# Design review: a minibinder for a Pseudomonas putida AraC/XylS-type domain

A lone tyrosine sits in a loop at one edge of the binding site on this target, an HTH araC/xylS-type domain-containing protein from Pseudomonas putida. Beside it lies a helical surface of leucines bordered by arginines and aspartates. None of the binders described here was made or assayed, so all structures and binding effects are computed predictions.

Target sequence: MSLSLQGRLSRSRERLVKRLILDRLASGIEVQALADACYLSRSHFSRAFKRSTGVAPQLWIQQQRIVRARKLLRGSDLSLSQIALECGFCDQAHFCRSFARAVGDTPLGWRAGS

Starting minibinder, 85 residues: SEFAALKEEPTATFRRNIAHFKELMEQRKAAGMDPAEADRRFEEFQQEVFEVFKEQQQENAAALGEEEDDEEDELLFAQIKAENQ

The binder met the site with its first two helices. Each mutant carried one or more swaps chosen by a script and was compared with the working design, meaning the best design up to that point.

## Helix 1, from target Asp23 to Tyr39

The first mutant changed binder Asn17, a helix 1 residue that only grazed target Ala37, through the swap N17F. The predicted outcome for binding was an improvement. The new ring rested against target Asp36 and Ala37, and it probably covered surface that the small, polar asparagine had left open. N17F was carried forward.

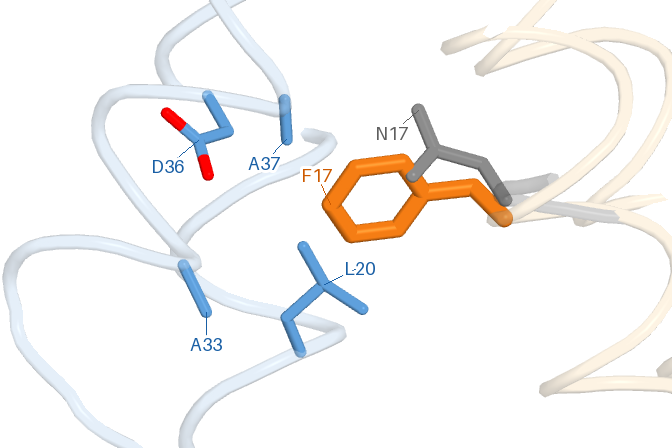
N17F beside target Leu20, Ala33, Asp36 and Ala37, with the old side chain in gray, the new one in orange and the target residues in blue. In every panel, a dashed line is a polar contact in that particular model; some don't hold up in repeat predictions, and the text doesn't count them.

R28A removed a binder arginine that had donated a hydrogen bond to the backbone of target Asp23. The swap did not appreciably alter predicted affinity. Ala28 made no lasting contact, which suggested that the bond had been worth little, as is common where water can take a partner's place. The working design kept Arg28.

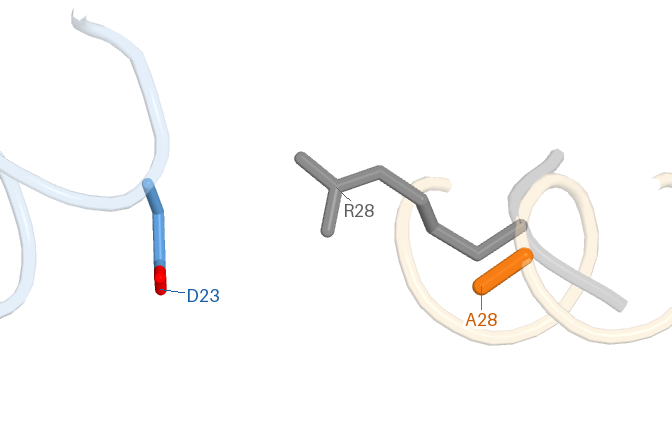
R28A and target Asp23.

F17R replaced the binder ring lying against target Asp36 and Ala37 with a long, positively charged side chain. Its computed effect on binding was negative. Arg17 touched Ala37 but formed no salt bridge with Asp36. Elsewhere, binder Arg41 paired with target Asp23 while coming close to the like charge of target Arg19. An added positive charge may have been unwelcome beside such an arginine-rich surface, and Phe17 stayed.

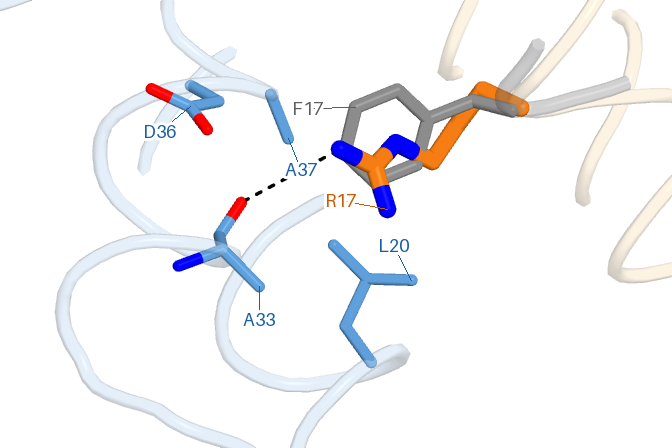
F17R with target Leu20, Ala33, Asp36 and Ala37.

P10A changed binder Pro10, which lay against target Tyr39 and hydrogen-bonded to it through the backbone. With this swap, predicted binding improved. Ala10 made the same contacts, so they did not explain the gain, although release from proline's rigid ring may have let this part of helix 1 settle more comfortably. P10A joined N17F in the working design.

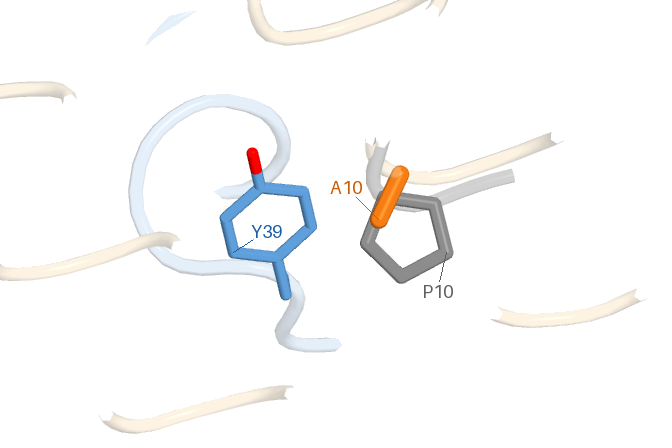
P10A next to target Tyr39.

## Helix 2 and the surface around target Leu16

The mutant F14Y+F21N+F45W+V52W altered both helices. Binder Phe14 had brushed target Tyr39, and Phe21 had leaned on target Asp23. On helix 2, Phe45 had covered target Leu16 and Leu20, while Val52 had sat among target Ser12, Arg13, Leu16 and Tyr39. The predicted outcome for binding was a steep decline, and the binder could no longer be placed on the target with confidence. Crowding by the tryptophans was a plausible cause, especially in the space a valine had filled, but no single swap could be blamed. All were discarded.

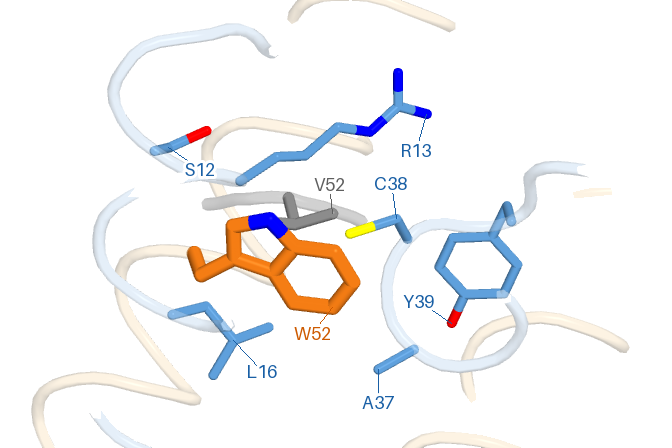
V52W among target Ser12, Arg13, Leu16, Ala37, Cys38 and Tyr39.

V49I slightly enlarged binder Val49, which touched target Leu16. This swap left the modelled affinity about where it had been. Ile49 met the same leucine, and binder Leu24 came into contact with target Arg24. The position seemed to have room for an extra carbon without profiting from it, so Val49 remained.

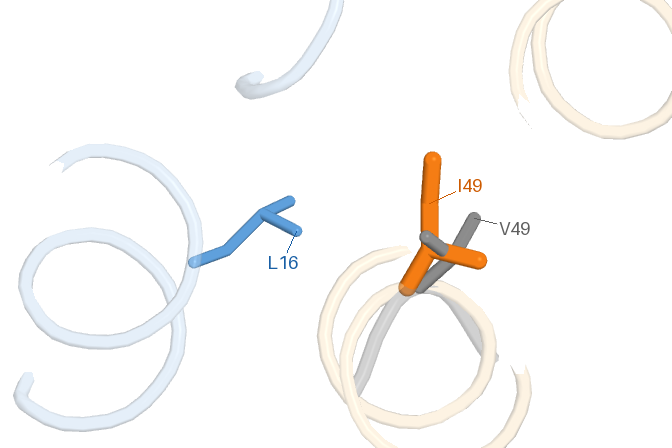
V49I beside target Leu16.

Next came R41E+E48L+E68Y+D69S. Binder Arg41 had made only glancing contact with target Asp23, while Glu48 had lain along target Arg15 and Arg19, forming a salt bridge with the latter. Glu68 and Asp69, in a binder loop, had no regular partner on the target. The combined effect on predicted binding was positive.

Binder Glu41 now paired with target Arg19, and binder Glu44 lost its own bridge to that arginine. Leu48 settled against target Ser12, Arg15 and Leu16, while the new loop residues stayed out of the interface. Reversing a positive charge near an arginine and adding nonpolar cover beside a leucine both made chemical sense, but this mutant could not apportion the credit. All four swaps entered the working design.

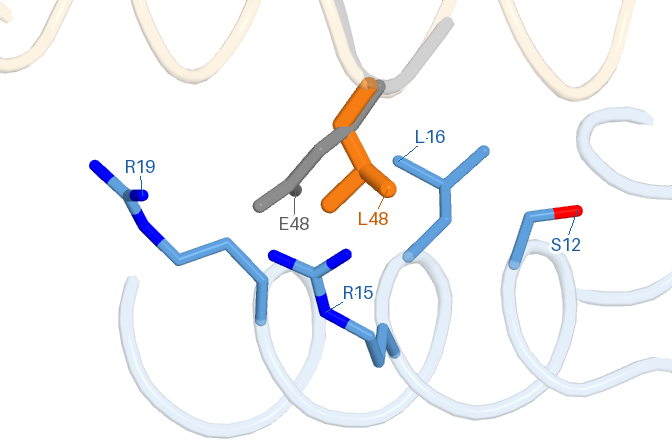
E48L with target Ser12, Arg15, Leu16 and Arg19.

E51D shortened a binder glutamate that had only skimmed target Ser12 and Arg15. With E51D, computed binding held steady. Asp51 retained a faint contact with Ser12, and the position was probably too peripheral for the length of its acid to matter. Glu51 was kept.

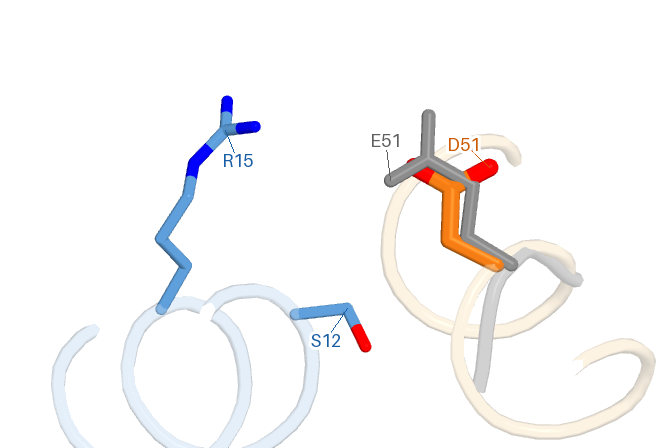
E51D near target Ser12 and Arg15.

The swap V52E put an acid in place of the binder valine nestled among target Ser12, Arg13, Leu16 and Tyr39. The predicted result was a large loss of binding, with no reliable bound arrangement from which to read contacts. Although Arg13 offered an opposite charge nearby, the cost of stripping water from a longer, charged side chain probably dominated. Together with the earlier mutant containing V52W, this pointed to a need for something compact and nonpolar. Val52 stayed.

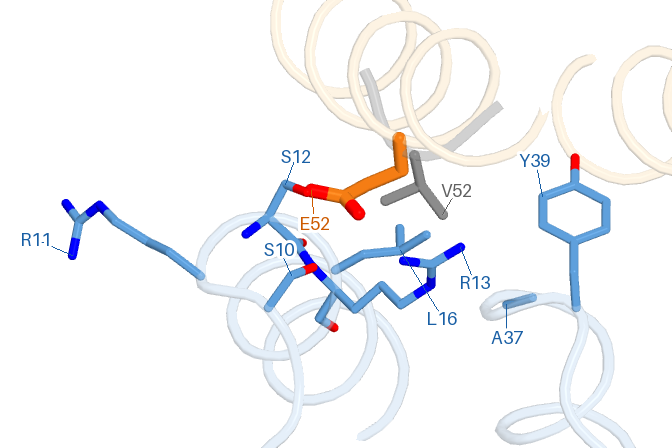
V52E laid onto the earlier design's pose, with target residues including Ser12, Arg13, Leu16 and Tyr39.

F45V cut back the binder ring that covered target Leu16 and Leu20. The change made little difference to expected affinity. Val45 merely grazed target Arg19, but binder Phe21 now reached target Leu20 and binder Leu24 met target Asp23. These helix 1 contacts may have made up for the missing ring. The working design retained Phe45.

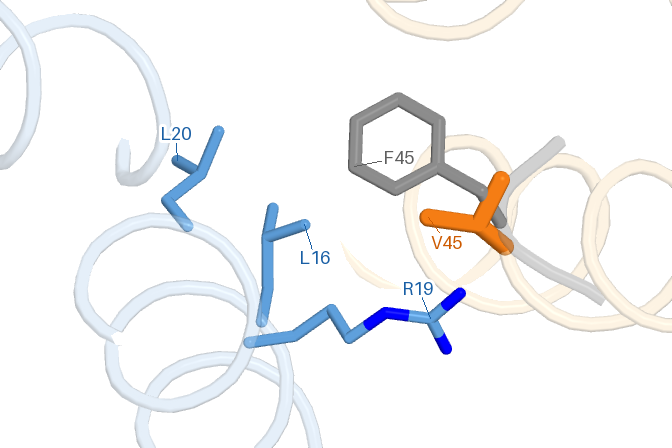
F45V with target Leu16, Arg19 and Leu20.

## The contacts flanking target Tyr39

Q56K replaced binder Gln56, which hydrogen-bonded to target Arg13 and lay against target Tyr39. Its effect on modelled binding was neutral. Lys56 kept the tyrosine contact but lost the hydrogen bond, and binder Val52 gained contact with target Cys38. The lysine's hydrocarbon stem could apparently serve against the ring about as well as glutamine. The swap was not adopted.

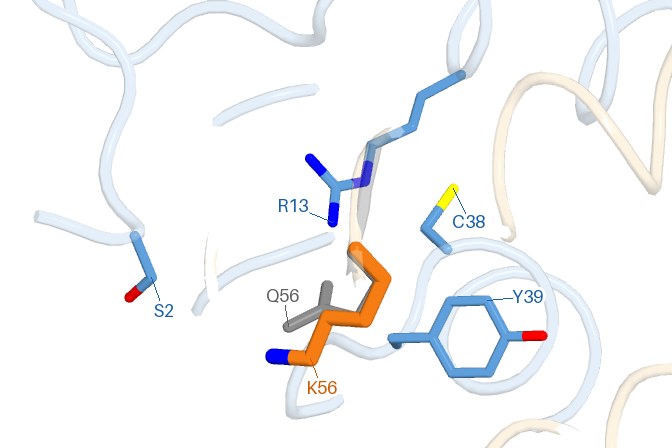
Q56K with target Ser2, Arg13, Cys38 and Tyr39.

A10Q lengthened binder Ala10, which touched target Tyr39 and held it by a backbone hydrogen bond. With glutamine there, predicted binding was essentially unchanged. Both interactions survived and the longer side chain found no new partner, suggesting that the extra atoms had little to do. Ala10 stayed in place.

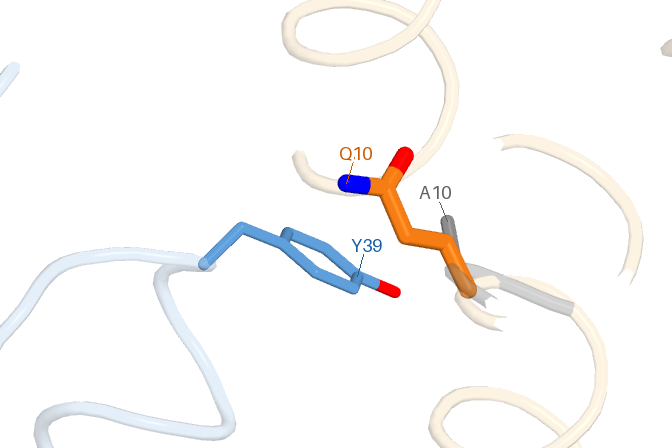
A10Q beside target Tyr39.

## The patch around target Arg19 and Leu20, and its margins

Another change to helix 2 was L48M, at the binder leucine resting on target Ser12, Arg15 and Leu16. The computed outcome for binding was no real change. Met48 lay along target Arg15, Leu16 and Arg19, and binder Arg16 gained a salt bridge with target Asp36. One nonpolar side chain seemed to substitute for another on this surface, and Leu48 was retained.

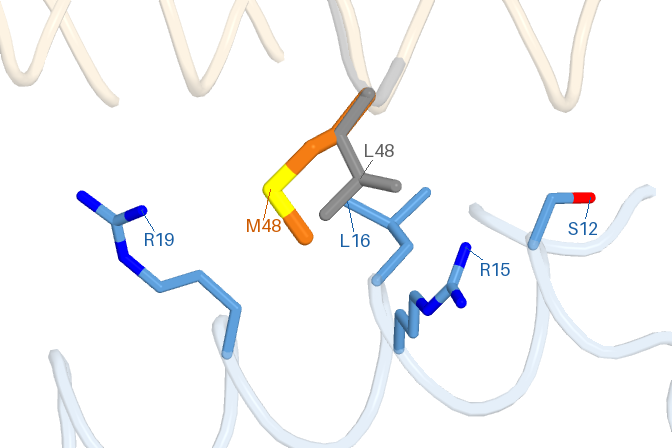
L48M among target Ser12, Arg15, Leu16 and Arg19.

F17Q+H20I+K22R+Q85D mainly affected helix 1. Binder Phe17 had by now spanned target Leu20, Asp36 and Ala37, and binder His20 had both leaned on and hydrogen-bonded to target Arg24. Binder Lys22 and Gln85 had no persistent contacts. Together, the swaps did not noticeably alter predicted affinity.

Gln17 and Ile20 touched the target only lightly. Binder Phe21 and Val49 also lost their respective contacts with target Asp23 and Leu16, while binder Leu24 gained one with Asp23. The thinner interface did not readily explain the even result, and none of the swaps was kept.

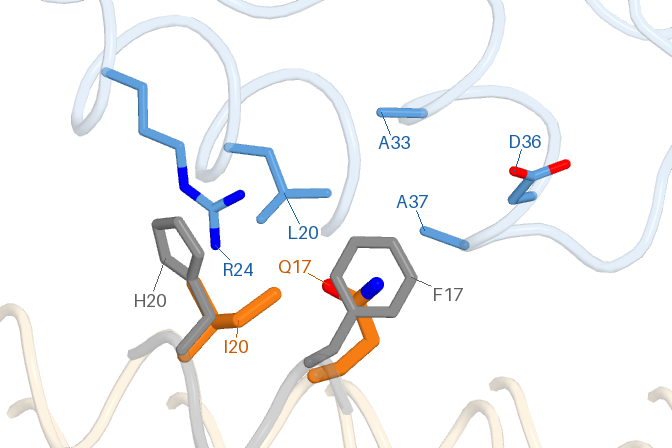
F17Q+H20I with target Leu20, Arg24, Ala33, Asp36 and Ala37.

F17G removed altogether the binder side chain that met target Leu20, Asp36 and Ala37. The predicted effect on binding was neutral, even though Gly17 made no sustained contact. Surface coverage alone therefore could not account for the behavior of this position. The ring may have mattered more in the early design, before other swaps had been adopted. Phe17 remained in the working design.

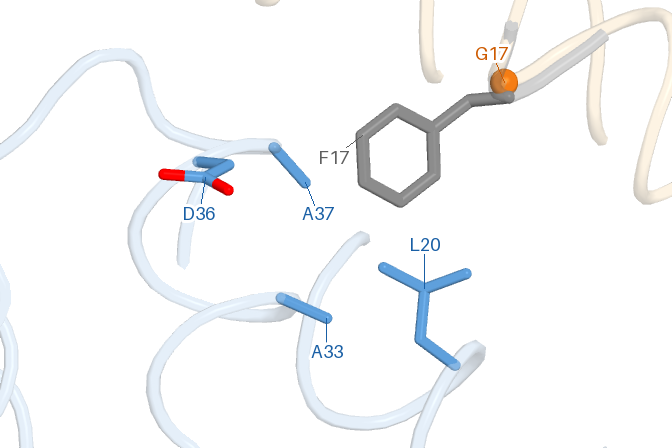
F17G opposite target Leu20, Ala33, Asp36 and Ala37.

L48E restored the original glutamate in place of the binder leucine touching target Ser12, Arg15 and Leu16. With this reversal, modelled binding held steady. Glu48 lay along target Arg15 and Arg19 and formed a salt bridge with Arg19. That arginine also regained its bridge to binder Glu44 and its contact with binder Phe45, while losing its bridge to binder Glu41.

The earlier four-swap gain thus did not appear to depend on Leu48. R41E remained a plausible contributor, perhaps through overall charge more than any particular pairing, but it was never examined alone. The working design kept Leu48.

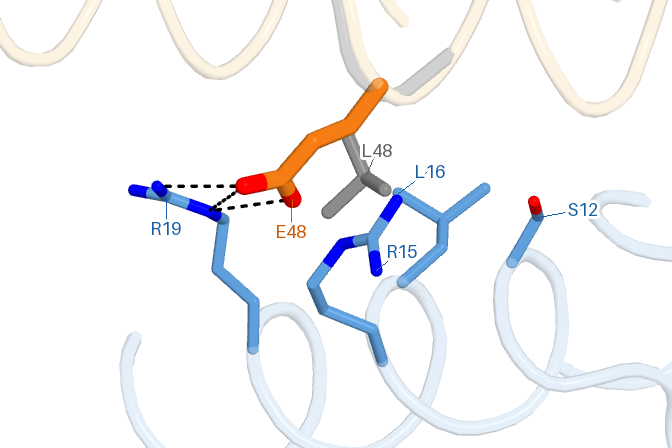
L48E with target Ser12, Arg15, Leu16 and Arg19.

The swap F21Y added a hydroxyl to the binder ring resting against target Asp23. The expected outcome for binding was no appreciable change. Tyr21 kept that contact and hydrogen-bonded to target Arg19 and Asp23. Arg19 also gained a backbone hydrogen bond with binder Glu41 and a salt bridge with binder Glu44. The new polar contacts may only have repaid the cost of displacing water, and Phe21 stayed.

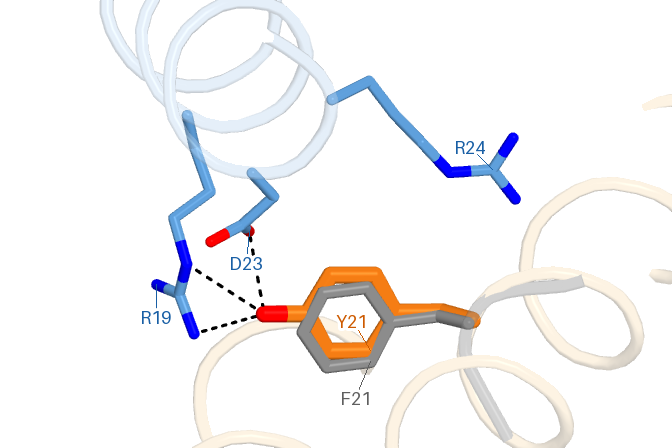
F21Y near target Arg19, Asp23 and Arg24.

L48D placed a short acid where the binder leucine had met target Ser12, Arg15 and Leu16. This left computed affinity much as before. Asp48 formed salt bridges with target Arg15 and Arg19, and binder Glu44 and Phe45 again engaged Arg19. Arginine has both a hydrocarbon stem and a charged tip, which may be why leucine, methionine, glutamate and aspartate all served similarly here. The swap was not carried forward.

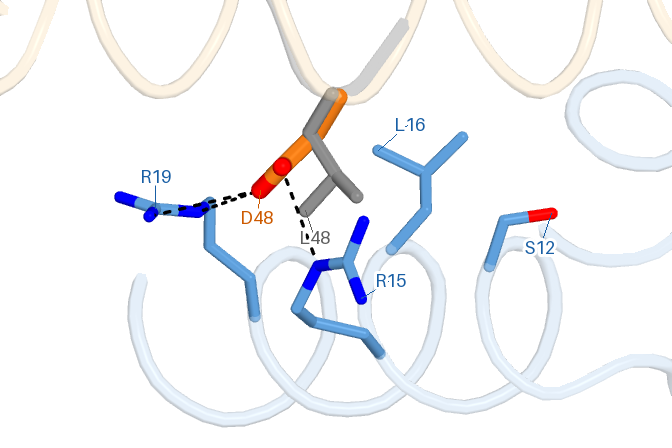
L48D among target Ser12, Arg15, Leu16 and Arg19.

At the tyrosine edge of the site, A10N replaced the binder alanine that touched target Tyr39 and bonded to it through the backbone. The effect on predicted binding was neutral. Asn10 stayed against the tyrosine without the hydrogen bond, while binder Arg16 paired with target Asp36. Since alanine, glutamine and asparagine fared alike, the earlier gain here probably came from removing proline. Ala10 was retained.

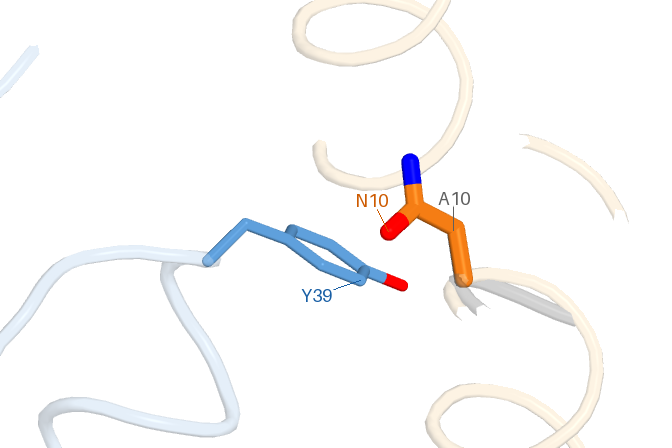
A10N next to target Tyr39.

## The interface as a whole

The best design overall carried P10A+N17F+R41E+E48L+E68Y+D69S. It was predicted to bind far better than the starting minibinder, and its interface was modelled with confidence.

Final sequence: SEFAALKEEATATFRRFIAHFKELMEQRKAAGMDPAEADREFEEFQQLVFEVFKEQQQENAAALGEEYSDEEDELLFAQIKAENQ

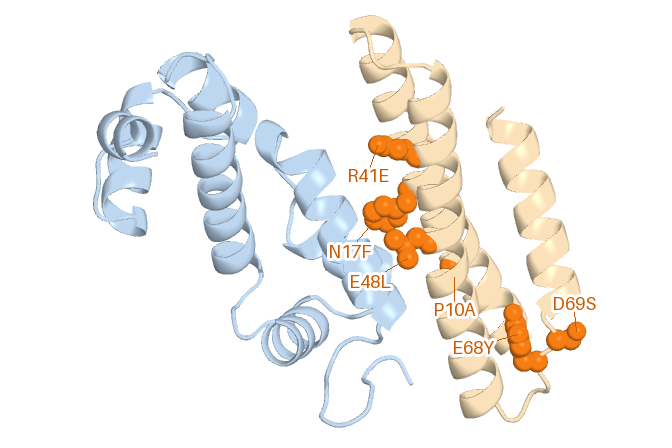
The whole final complex, with the target in pale blue, the binder in pale orange and the side chains that differ from the start as orange spheres.

The predictions favored a compact, nonpolar side chain at binder position 52, where valine sat among target Ser12, Arg13, Leu16 and Tyr39. Binder Phe45 and Val49 extended the nonpolar contact over the target's leucines with more latitude, accepting valine and isoleucine respectively. Around target Tyr39, position 10 did better with alanine than with proline and tolerated either amide, while position 56 took glutamine or lysine. Binder Thr13 also met the tyrosine but was never varied.

Toward the target's arginines, the favored design presented acids, with binder Glu41 facing target Arg19 and binder Glu55 and Glu59 facing target Arg13, although their individual worth was not established. Position 48 could be either nonpolar or acidic. On helix 1, phenylalanine at position 17 helped early and was dispensable later, and the contacts of binder His20 and Arg28 could be given up with little predicted effect.

The predictions argued most strongly against an acid at position 52, and against the combination that put tryptophans at 45 and 52. They also disfavored arginine at 17, and gave no clear reward for extra hydrogen bonds from position 21. Overall, they favored a snug nonpolar fit between target Leu16 and Tyr39, with acidic side chains toward the surrounding arginines.